Mutational analysis of a minibinder against a thioredoxin-like domain-containing protein

The target, a thioredoxin-like domain-containing protein from Alphaproteobacteria, had the sequence: MSNFGWISFVILALTFSSAQAASADTKLLLVEDEICPWCERWEDEIGGAYSKTEEGRKAPLMRMDIDDPLPKGVSLKSKARFTPTFILLIDGAEVQRIEGYPGEDFFYPALNQMLQSAQ

The starting design was a 91-residue minibinder: DEEEKYIDIISKAFKELAKEMKDNKKVANVLDWGQVQDALLRLLKNNPDMDEEEMKKEVKEIFKKYGDGEYDELIDEIAEELADILIELLQ

Backbone model:
Amino acid sequence: MSNFGWISFVILALTFSSAQAASADTKLLLVEDEICPWCERWEDEIGGAYSKTEEGRKAPLMRMDIDDPLPKGVSLKSKARFTPTFILLIDGAEVQRIEGYPGEDFFYPALNQMLQSAQ
Amino acid sequence: DEEEKYIDIISKAFKELAKEMKDNKKVANVLDWGQVQDALLRLLKNNPDMDEEEMKKEVKEIFKKYGDGEYDELIDEIAEELADILIELLQ
Repeated sequence: MSNFGWISFVILALTFSSAQAASADTKLLLVEDEICPWCERWEDEIGGAYSKTEEGRKAPLMRMDIDDPLPKGVSLKSKARFTPTFILLIDGAEVQRIEGYPGEDFFYPALNQMLQSAQ
Repeated sequence: DEEEKYIDIISKAFKELAKEMKDNKKVANVLDWGQVQDALLRLLKNNPDMDEEEMKKEVKEIFKKYGDGEYDELIDEIAEELADILIELLQ
């Protein structure tokens, strides 16, 4: 009977390989203009603190002038027609936008809805 | 200068409106704010002496034009509240 040593002490070492799919790139594109009073309101109320908010960490800010060509890799559903316009981009593609700046107390709720709807 | 005055008034009115409304997410999403902001600015610049009834009528018309028609009752409520705030700030 049997000279088969069962040699199989297979230790499955699962190395956590960080081979994740590339994470979705989420950005908030601010379309602005050099002379833009509502952009100045946004900057005064939001701009300095935006990167420190939960929303700002989820969707870091990109900026463009309304008169400039689109940044590389960006596609919009339509040209922006107001400044400011805030466009949620996922992998460079527009998902939704906020046209105008209705003040701090409406901006974040609108942005949060866009972020939720993009799930 | 004069335009900046009305932008300040509209900005303050938006802040006061947010204190009066309970569902700011809904409010933020039933209006085309770019169009509303431009129309309100033109309204105030061209009609500096509106009384309360005129203001309410004009703001309601703006909000109806640039609002989500599924929410007409909420939009009328928002417009009436904003008109009241604007009248107070313009005194």

The site on the target comprised the helical residues P37, W38 and R41, a loop carrying R81 and F82, and a stretch running from strand residue E99 through the G100–G103 loop into a helix bearing F106, A110 and Q113. The binder's first helix reached from target W38 and R41 to F106, and its second lay against F106 through Q116. The following loop and the start of the third helix met target R81, F82 and the segment from E99 to P102. All structures and outcomes described here were computed, not measured, with binding predicted from a model's assessment of the interface.

(1) The first variant, K25P/Q37H, altered the binder's second and third helices. K25 had touched target Q113 and hydrogen-bonded to Q116, while Q37 had rested against target W38, G100 and Y101 and hydrogen-bonded to the Y101 backbone. The pair was predicted to impair binding, and the starting design was retained. The model could not place the variant reliably. Proline may have disturbed its helix, or histidine may have fitted poorly against the target loop.

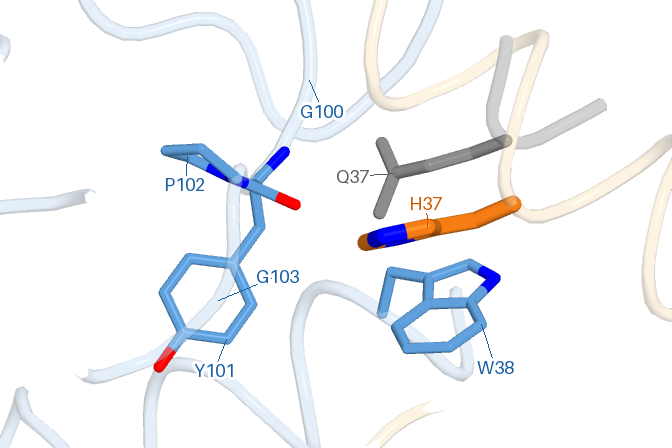
Q37H near target W38 and G100–G103, with the old side chain gray, the new one orange and target residues blue. These views use one predicted model apiece and draw its polar contacts as dashes; the text follows the consensus of the predictions, so the two can differ.

(2) D32N changed a binder loop residue that had formed a salt bridge with target R81 while lying near the like-charged E99. By the model, this variant was far more likely to bind, and it became the best design so far. N32 hydrogen-bonded to target E99, and binder Q37 lost contact with target G100. Replacing a carboxylate with a similarly sized amide probably turned repulsion into attraction, outweighing the lost salt bridge.

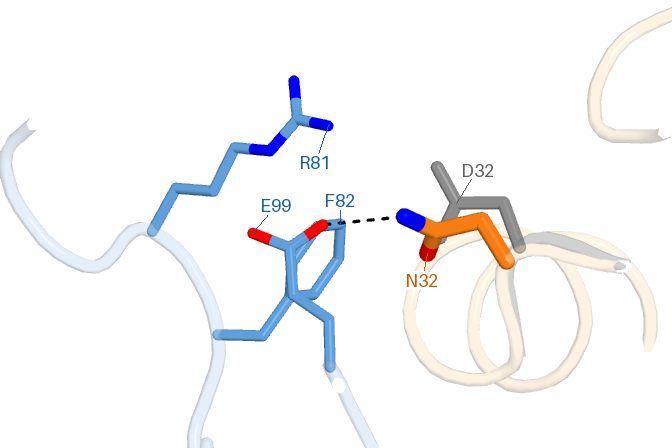
D32N beside target R81, F82 and E99.

(3) In N29V/Q37N, the replaced binder residues were N29, which had touched target Q113, and Q37, which had engaged target W38 and the Y101 backbone. Binding was predicted to improve, and both mutations were carried forward. The new residues kept those contacts. Binder W33 gained a backbone hydrogen bond with target E99 and contact with G100, while binder D38 left target F82. The third helix may have settled more closely against the target strand, although neither mutation could be credited alone.

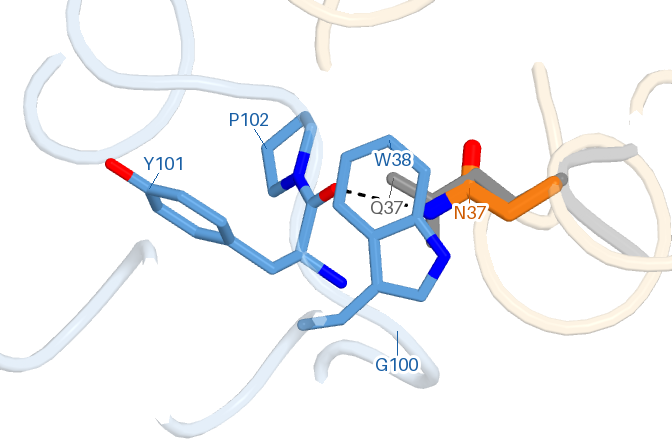
Q37N with target W38, G100, Y101 and P102.

(4) I7V/L17S altered two first-helix residues, of which I7 had lain against target P37 and W38, and L17 against target F106. The model found the variant much less likely to bind than the best design so far. V7 kept both partners, but S17 made no lasting contact, and binder E4 came near the like-charged target E40. Lost hydrophobic cover over F106 was a plausible cause, though not an isolated one.

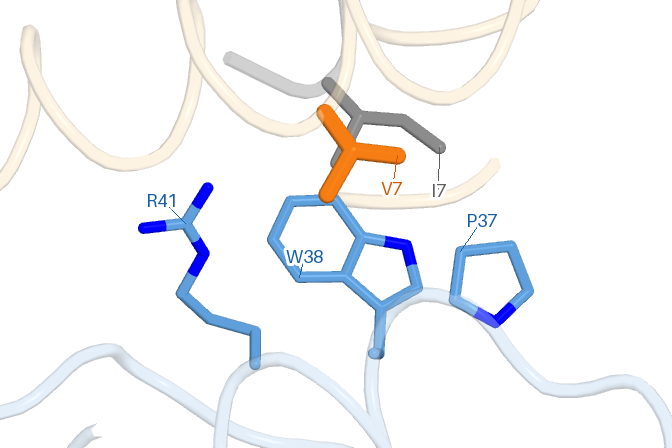
I7V facing target P37, W38 and R41.

(5) L17F exchanged the binder leucine beside target F106 for an aromatic residue. This was predicted to impair binding severely, so leucine stayed. F17 still touched F106, and binder K25 gained contact with target P109, so the contacts did not explain the decline. The rigid ring may have been a poor fit for the space.

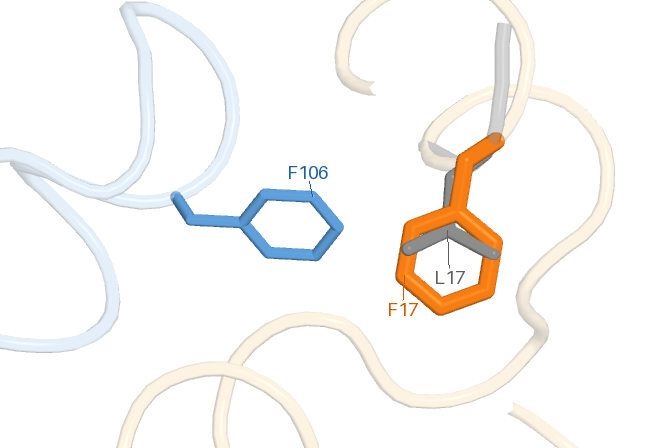
L17F next to target F106.

(6) L17V/Q35M combined a mutation at the same position with one at third-helix Q35, which had leaned on target F82. The variant was far less likely to bind, by the model, and was set aside. M35 preserved the F82 contact, whereas V17 no longer held target F106. Valine was perhaps too short, although methionine could also have contributed.

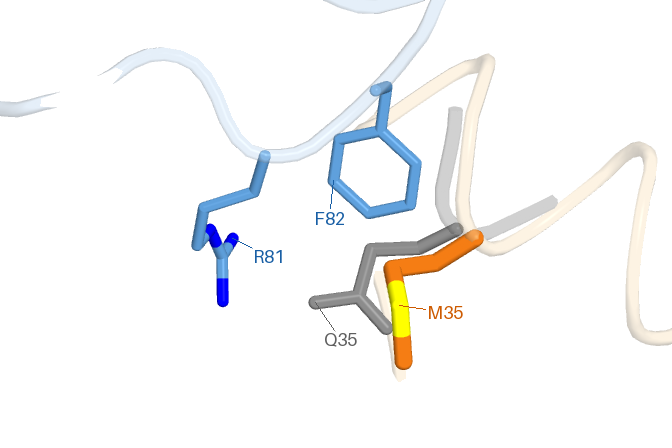
Q35M alongside target R81 and F82.

(7) In D8W/W33H, first-helix D8 had formed a salt bridge with target R41, and third-helix W33 had covered target G100 and P102 while pairing with the E99 backbone. A large impairment of binding was predicted, and neither mutation was kept. No dependable pose emerged, leaving the loss of the charge and of the large indole ring both as possible causes.

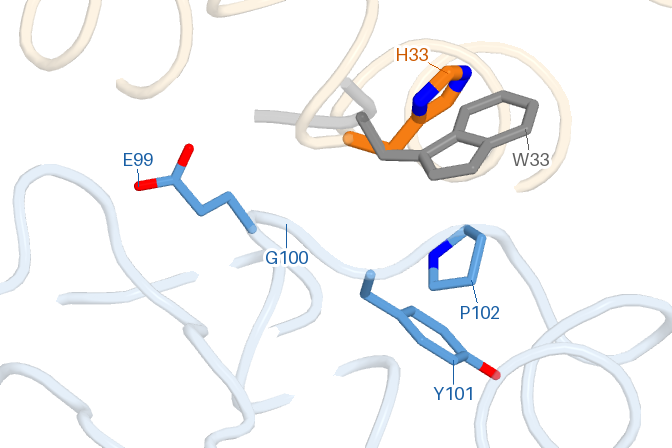
W33H near target E99, G100, Y101 and P102.

(8) W33R alone replaced the binder tryptophan lying over target G100 and P102. It made the design much less likely to bind, by the model, and was discarded. R33 found no stable partner, and binder N24, K25 and A28 lost contact with target F106, Q113 and A110, respectively. The broad nonpolar ring therefore appeared to help seat the neighboring helix as well.

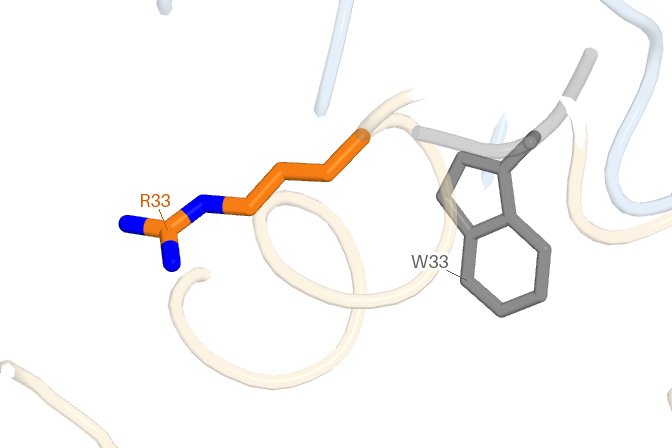
W33R with the old binder laid onto the new pose, where no target residue was near enough to draw.

(9) D8Y substituted tyrosine for the binder aspartate paired with target R41. The mutation was predicted to impair binding and was not adopted. Y8 only grazed R41, suggesting that a neutral ring could not compensate for the salt bridge.

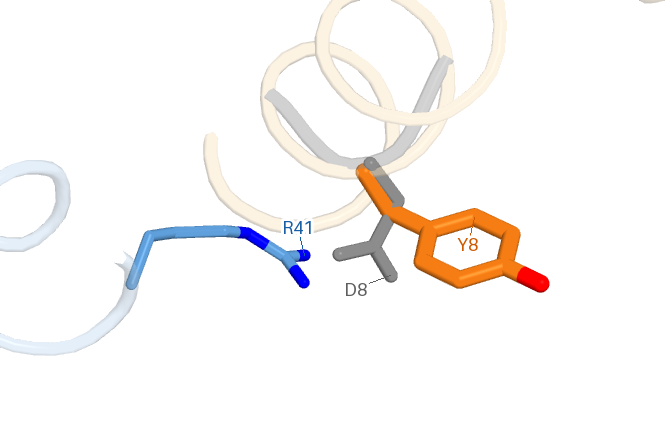
D8Y opposite target R41.

(10) N24Q lengthened a second-helix side chain that had touched target F106. Predicted binding was essentially unchanged, and N24 remained. Q24 made the same contact, so the position apparently had room for a slightly longer amide.

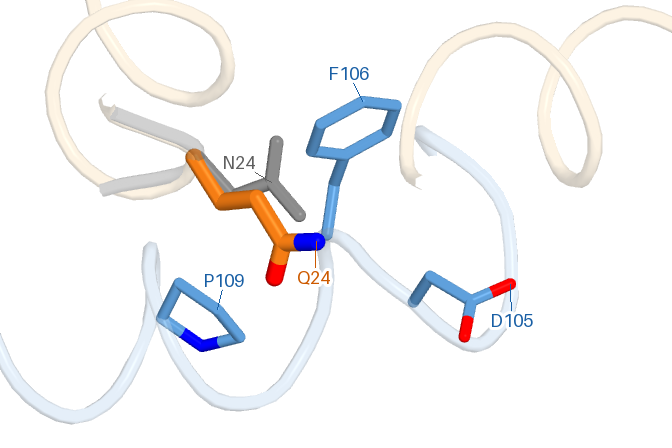
N24Q among target D105, F106 and P109.

(11) N32T/Q35M changed the binder residues that had hydrogen-bonded to target E99 and rested on target F82. Together the mutations were predicted to impair binding greatly, and both were dropped. M35 still met F82, but T32 had no persistent contact. Binder W33 also lost its backbone bond to E99, and binder K25 left target Q113. Threonine probably lacked the reach of asparagine, though the effect of methionine was again not separated.

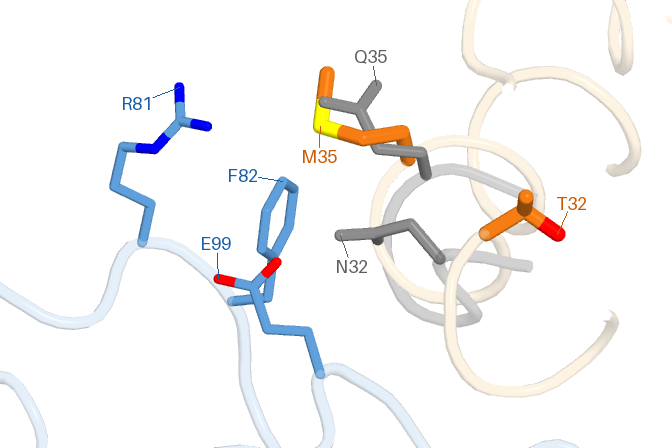
N32T/Q35M with target R81, F82 and E99.

(12) N32D/Q35R placed charges at those same binder positions, facing target E99 and F82. By the model, binding became far less likely, and the best design so far stood. R35 kept the F82 contact but lay near the positive target R81, while D32 lay near the negative E99. The backbone bond between binder W33 and E99 disappeared. Repulsion at either or both positions was the likely reason.

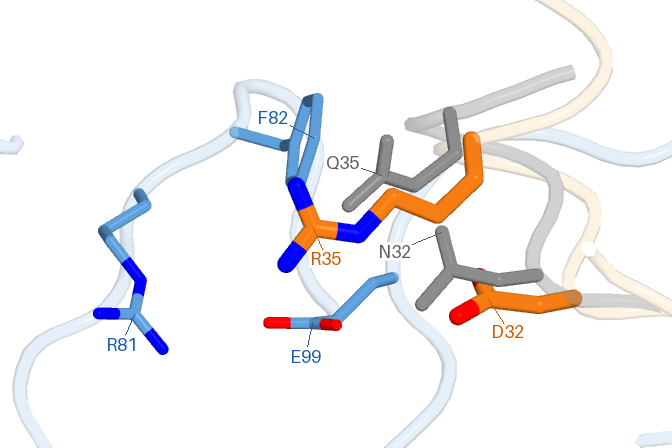
N32D/Q35R beside target R81, F82 and E99.

(13) Q35E/G69S mutated the binder glutamine on target F82 and a loop glycine that had no regular contact with the target. The variant was more likely to bind, by the model, and became the best design so far. E35 retained F82 and added a salt bridge with target R81, while binder V29 gained contact with target A110. S69 made no stable contact. The new charge pair was the most evident explanation, although an indirect effect of serine could not be excluded.

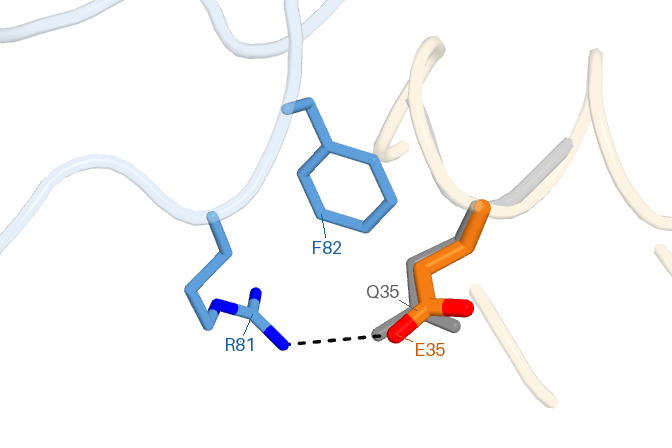
Q35E facing target R81 and F82.

(14) K25L/A28P fell in the second helix, where K25 had touched target Q113 and A28 had sat against target F106 and A110. The pair was predicted to impair binding and was not retained. L25 hydrogen-bonded to Q113 through its backbone and P28 kept both contacts, but binder N24 lost F106. Proline, which lacks a backbone amide hydrogen, may have distorted the helix.

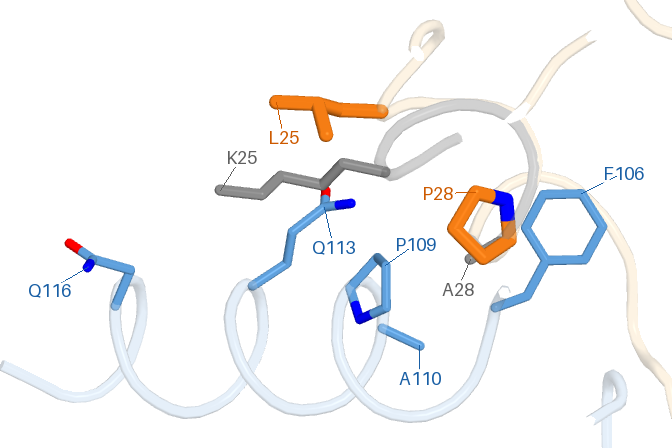
K25L/A28P along target F106, P109, A110, Q113 and Q116.

(15) In K15V/N24Y, first-helix K15 had formed a salt bridge with target E104, and N24 had bordered target F106. The model judged this variant much less likely to bind, and it was set aside. V15 merely brushed target D105, while Y24 stayed on F106. Binder F14 shifted from target P102 to F106, which also gained binder W33 and lost binder L17. Either the missing charge pair or repacking around the bulky tyrosine could have been responsible.

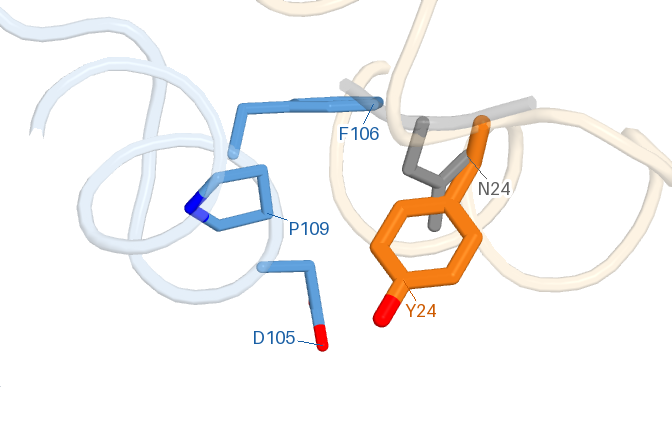
N24Y near target D105, F106 and P109.

(16) I7M replaced the binder isoleucine on target P37 and W38. The variant was about as likely to bind as before, by the model, so I7 was kept. M7 held both contacts and also reached target R41, while binder S11 lost its hydrogen bond and packing with R41. The gain and loss may have offset each other.

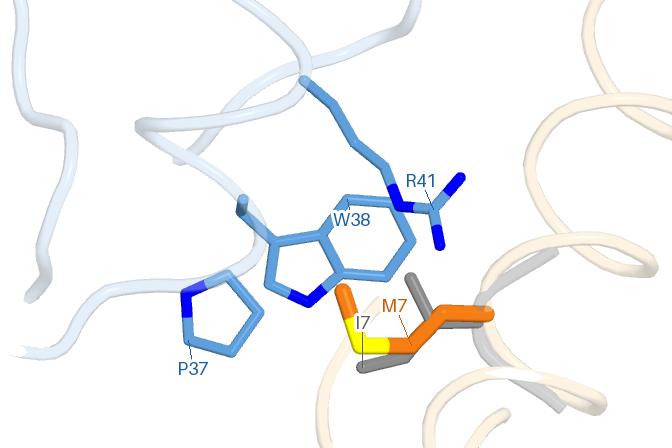
I7M with target P37, W38 and R41.

(17) K15Y/W33S exchanged the binder lysine paired with target E104 and the tryptophan engaging target E99, G100 and P102. Binding was predicted to be strongly impaired, and the variant was discarded. Its position on the target was uncertain, so new contacts could not be assigned. The outcome agreed with the earlier W33 replacements, though K15Y may have shared in it.

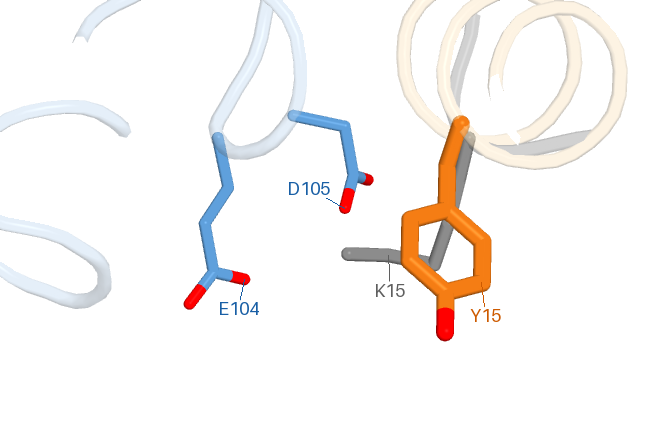
K15Y near target E104 and D105, with the variant laid onto the earlier design's pose.

(18) L17V/E35D shortened the binder side chains that had met target F106 and target R81 and F82, respectively. The result was far less likely to bind, by the model, and was not carried forward. D35 preserved both interactions, but V17 again fell away from F106. Binder W33 picked up F106, while binder F14 and V29 lost target P102 and A110, respectively. This pattern pointed toward disturbed packing around position 17, without ruling out a cost from aspartate.

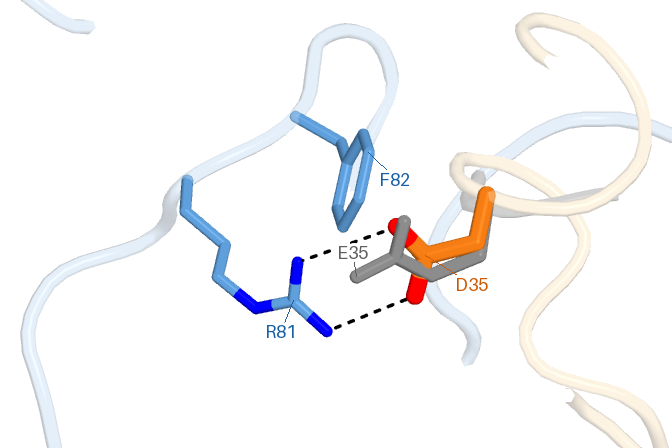
E35D next to target R81 and F82.

(19) E35R reversed the charge of the binder residue that had bridged to target R81 and touched F82. It was predicted to impair binding, and glutamate was retained. R35 still lay on F82 but brought a positive charge close to R81, supporting the inference that charge complementarity mattered here.

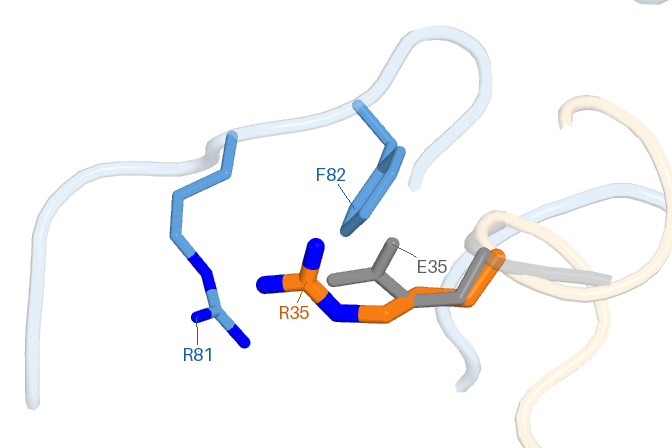
E35R opposite target R81 and F82.

The best design overall was variant 13, which carried N29V/D32N/Q35E/Q37N/G69S. It had a confidently predicted interface and was, by the model, far more likely to bind than the starting design. Its sequence was: DEEEKYIDIISKAFKELAKEMKDNKKVAVVLNWGEVNDALLRLLKNNPDMDEEEMKKEVKEIFKKYGDSEYDELIDEIAEELADILIELLQ

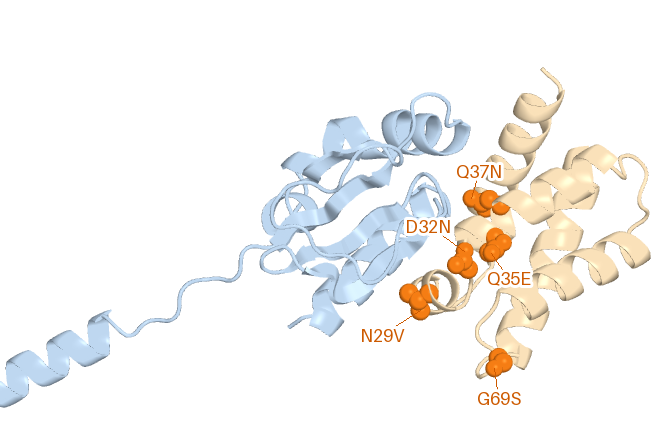
The final complex, with the target pale blue, the binder pale orange and side chains that differ from the start shown as orange spheres.

Taken together, the predictions favored a closely fitted nonpolar center surrounded by matched polar groups. At the center, binder W33 covered target G100 and P102, binder L17 met target F106, and the backbones of binder W33 and G34 paired with target E99. Every replacement of W33 or L17, alone or in combination, was predicted to impair binding greatly.

Around this center, the model preferred a neutral amide at binder position 32 for target E99, the clearest single gain, and acidic residues at binder positions 8 and 35 for target R41 and R81. Binder V29 and N37 were favored as a pair, and the value of binder K15 opposite target E104 was suggested only by double mutations. Binder positions 7 and 24 tolerated methionine and glutamine, respectively, without benefit. The predictions argued against like charges facing target E99 or R81, against removing the salt bridge to target R41 and, less certainly, against proline in the binder's second helix.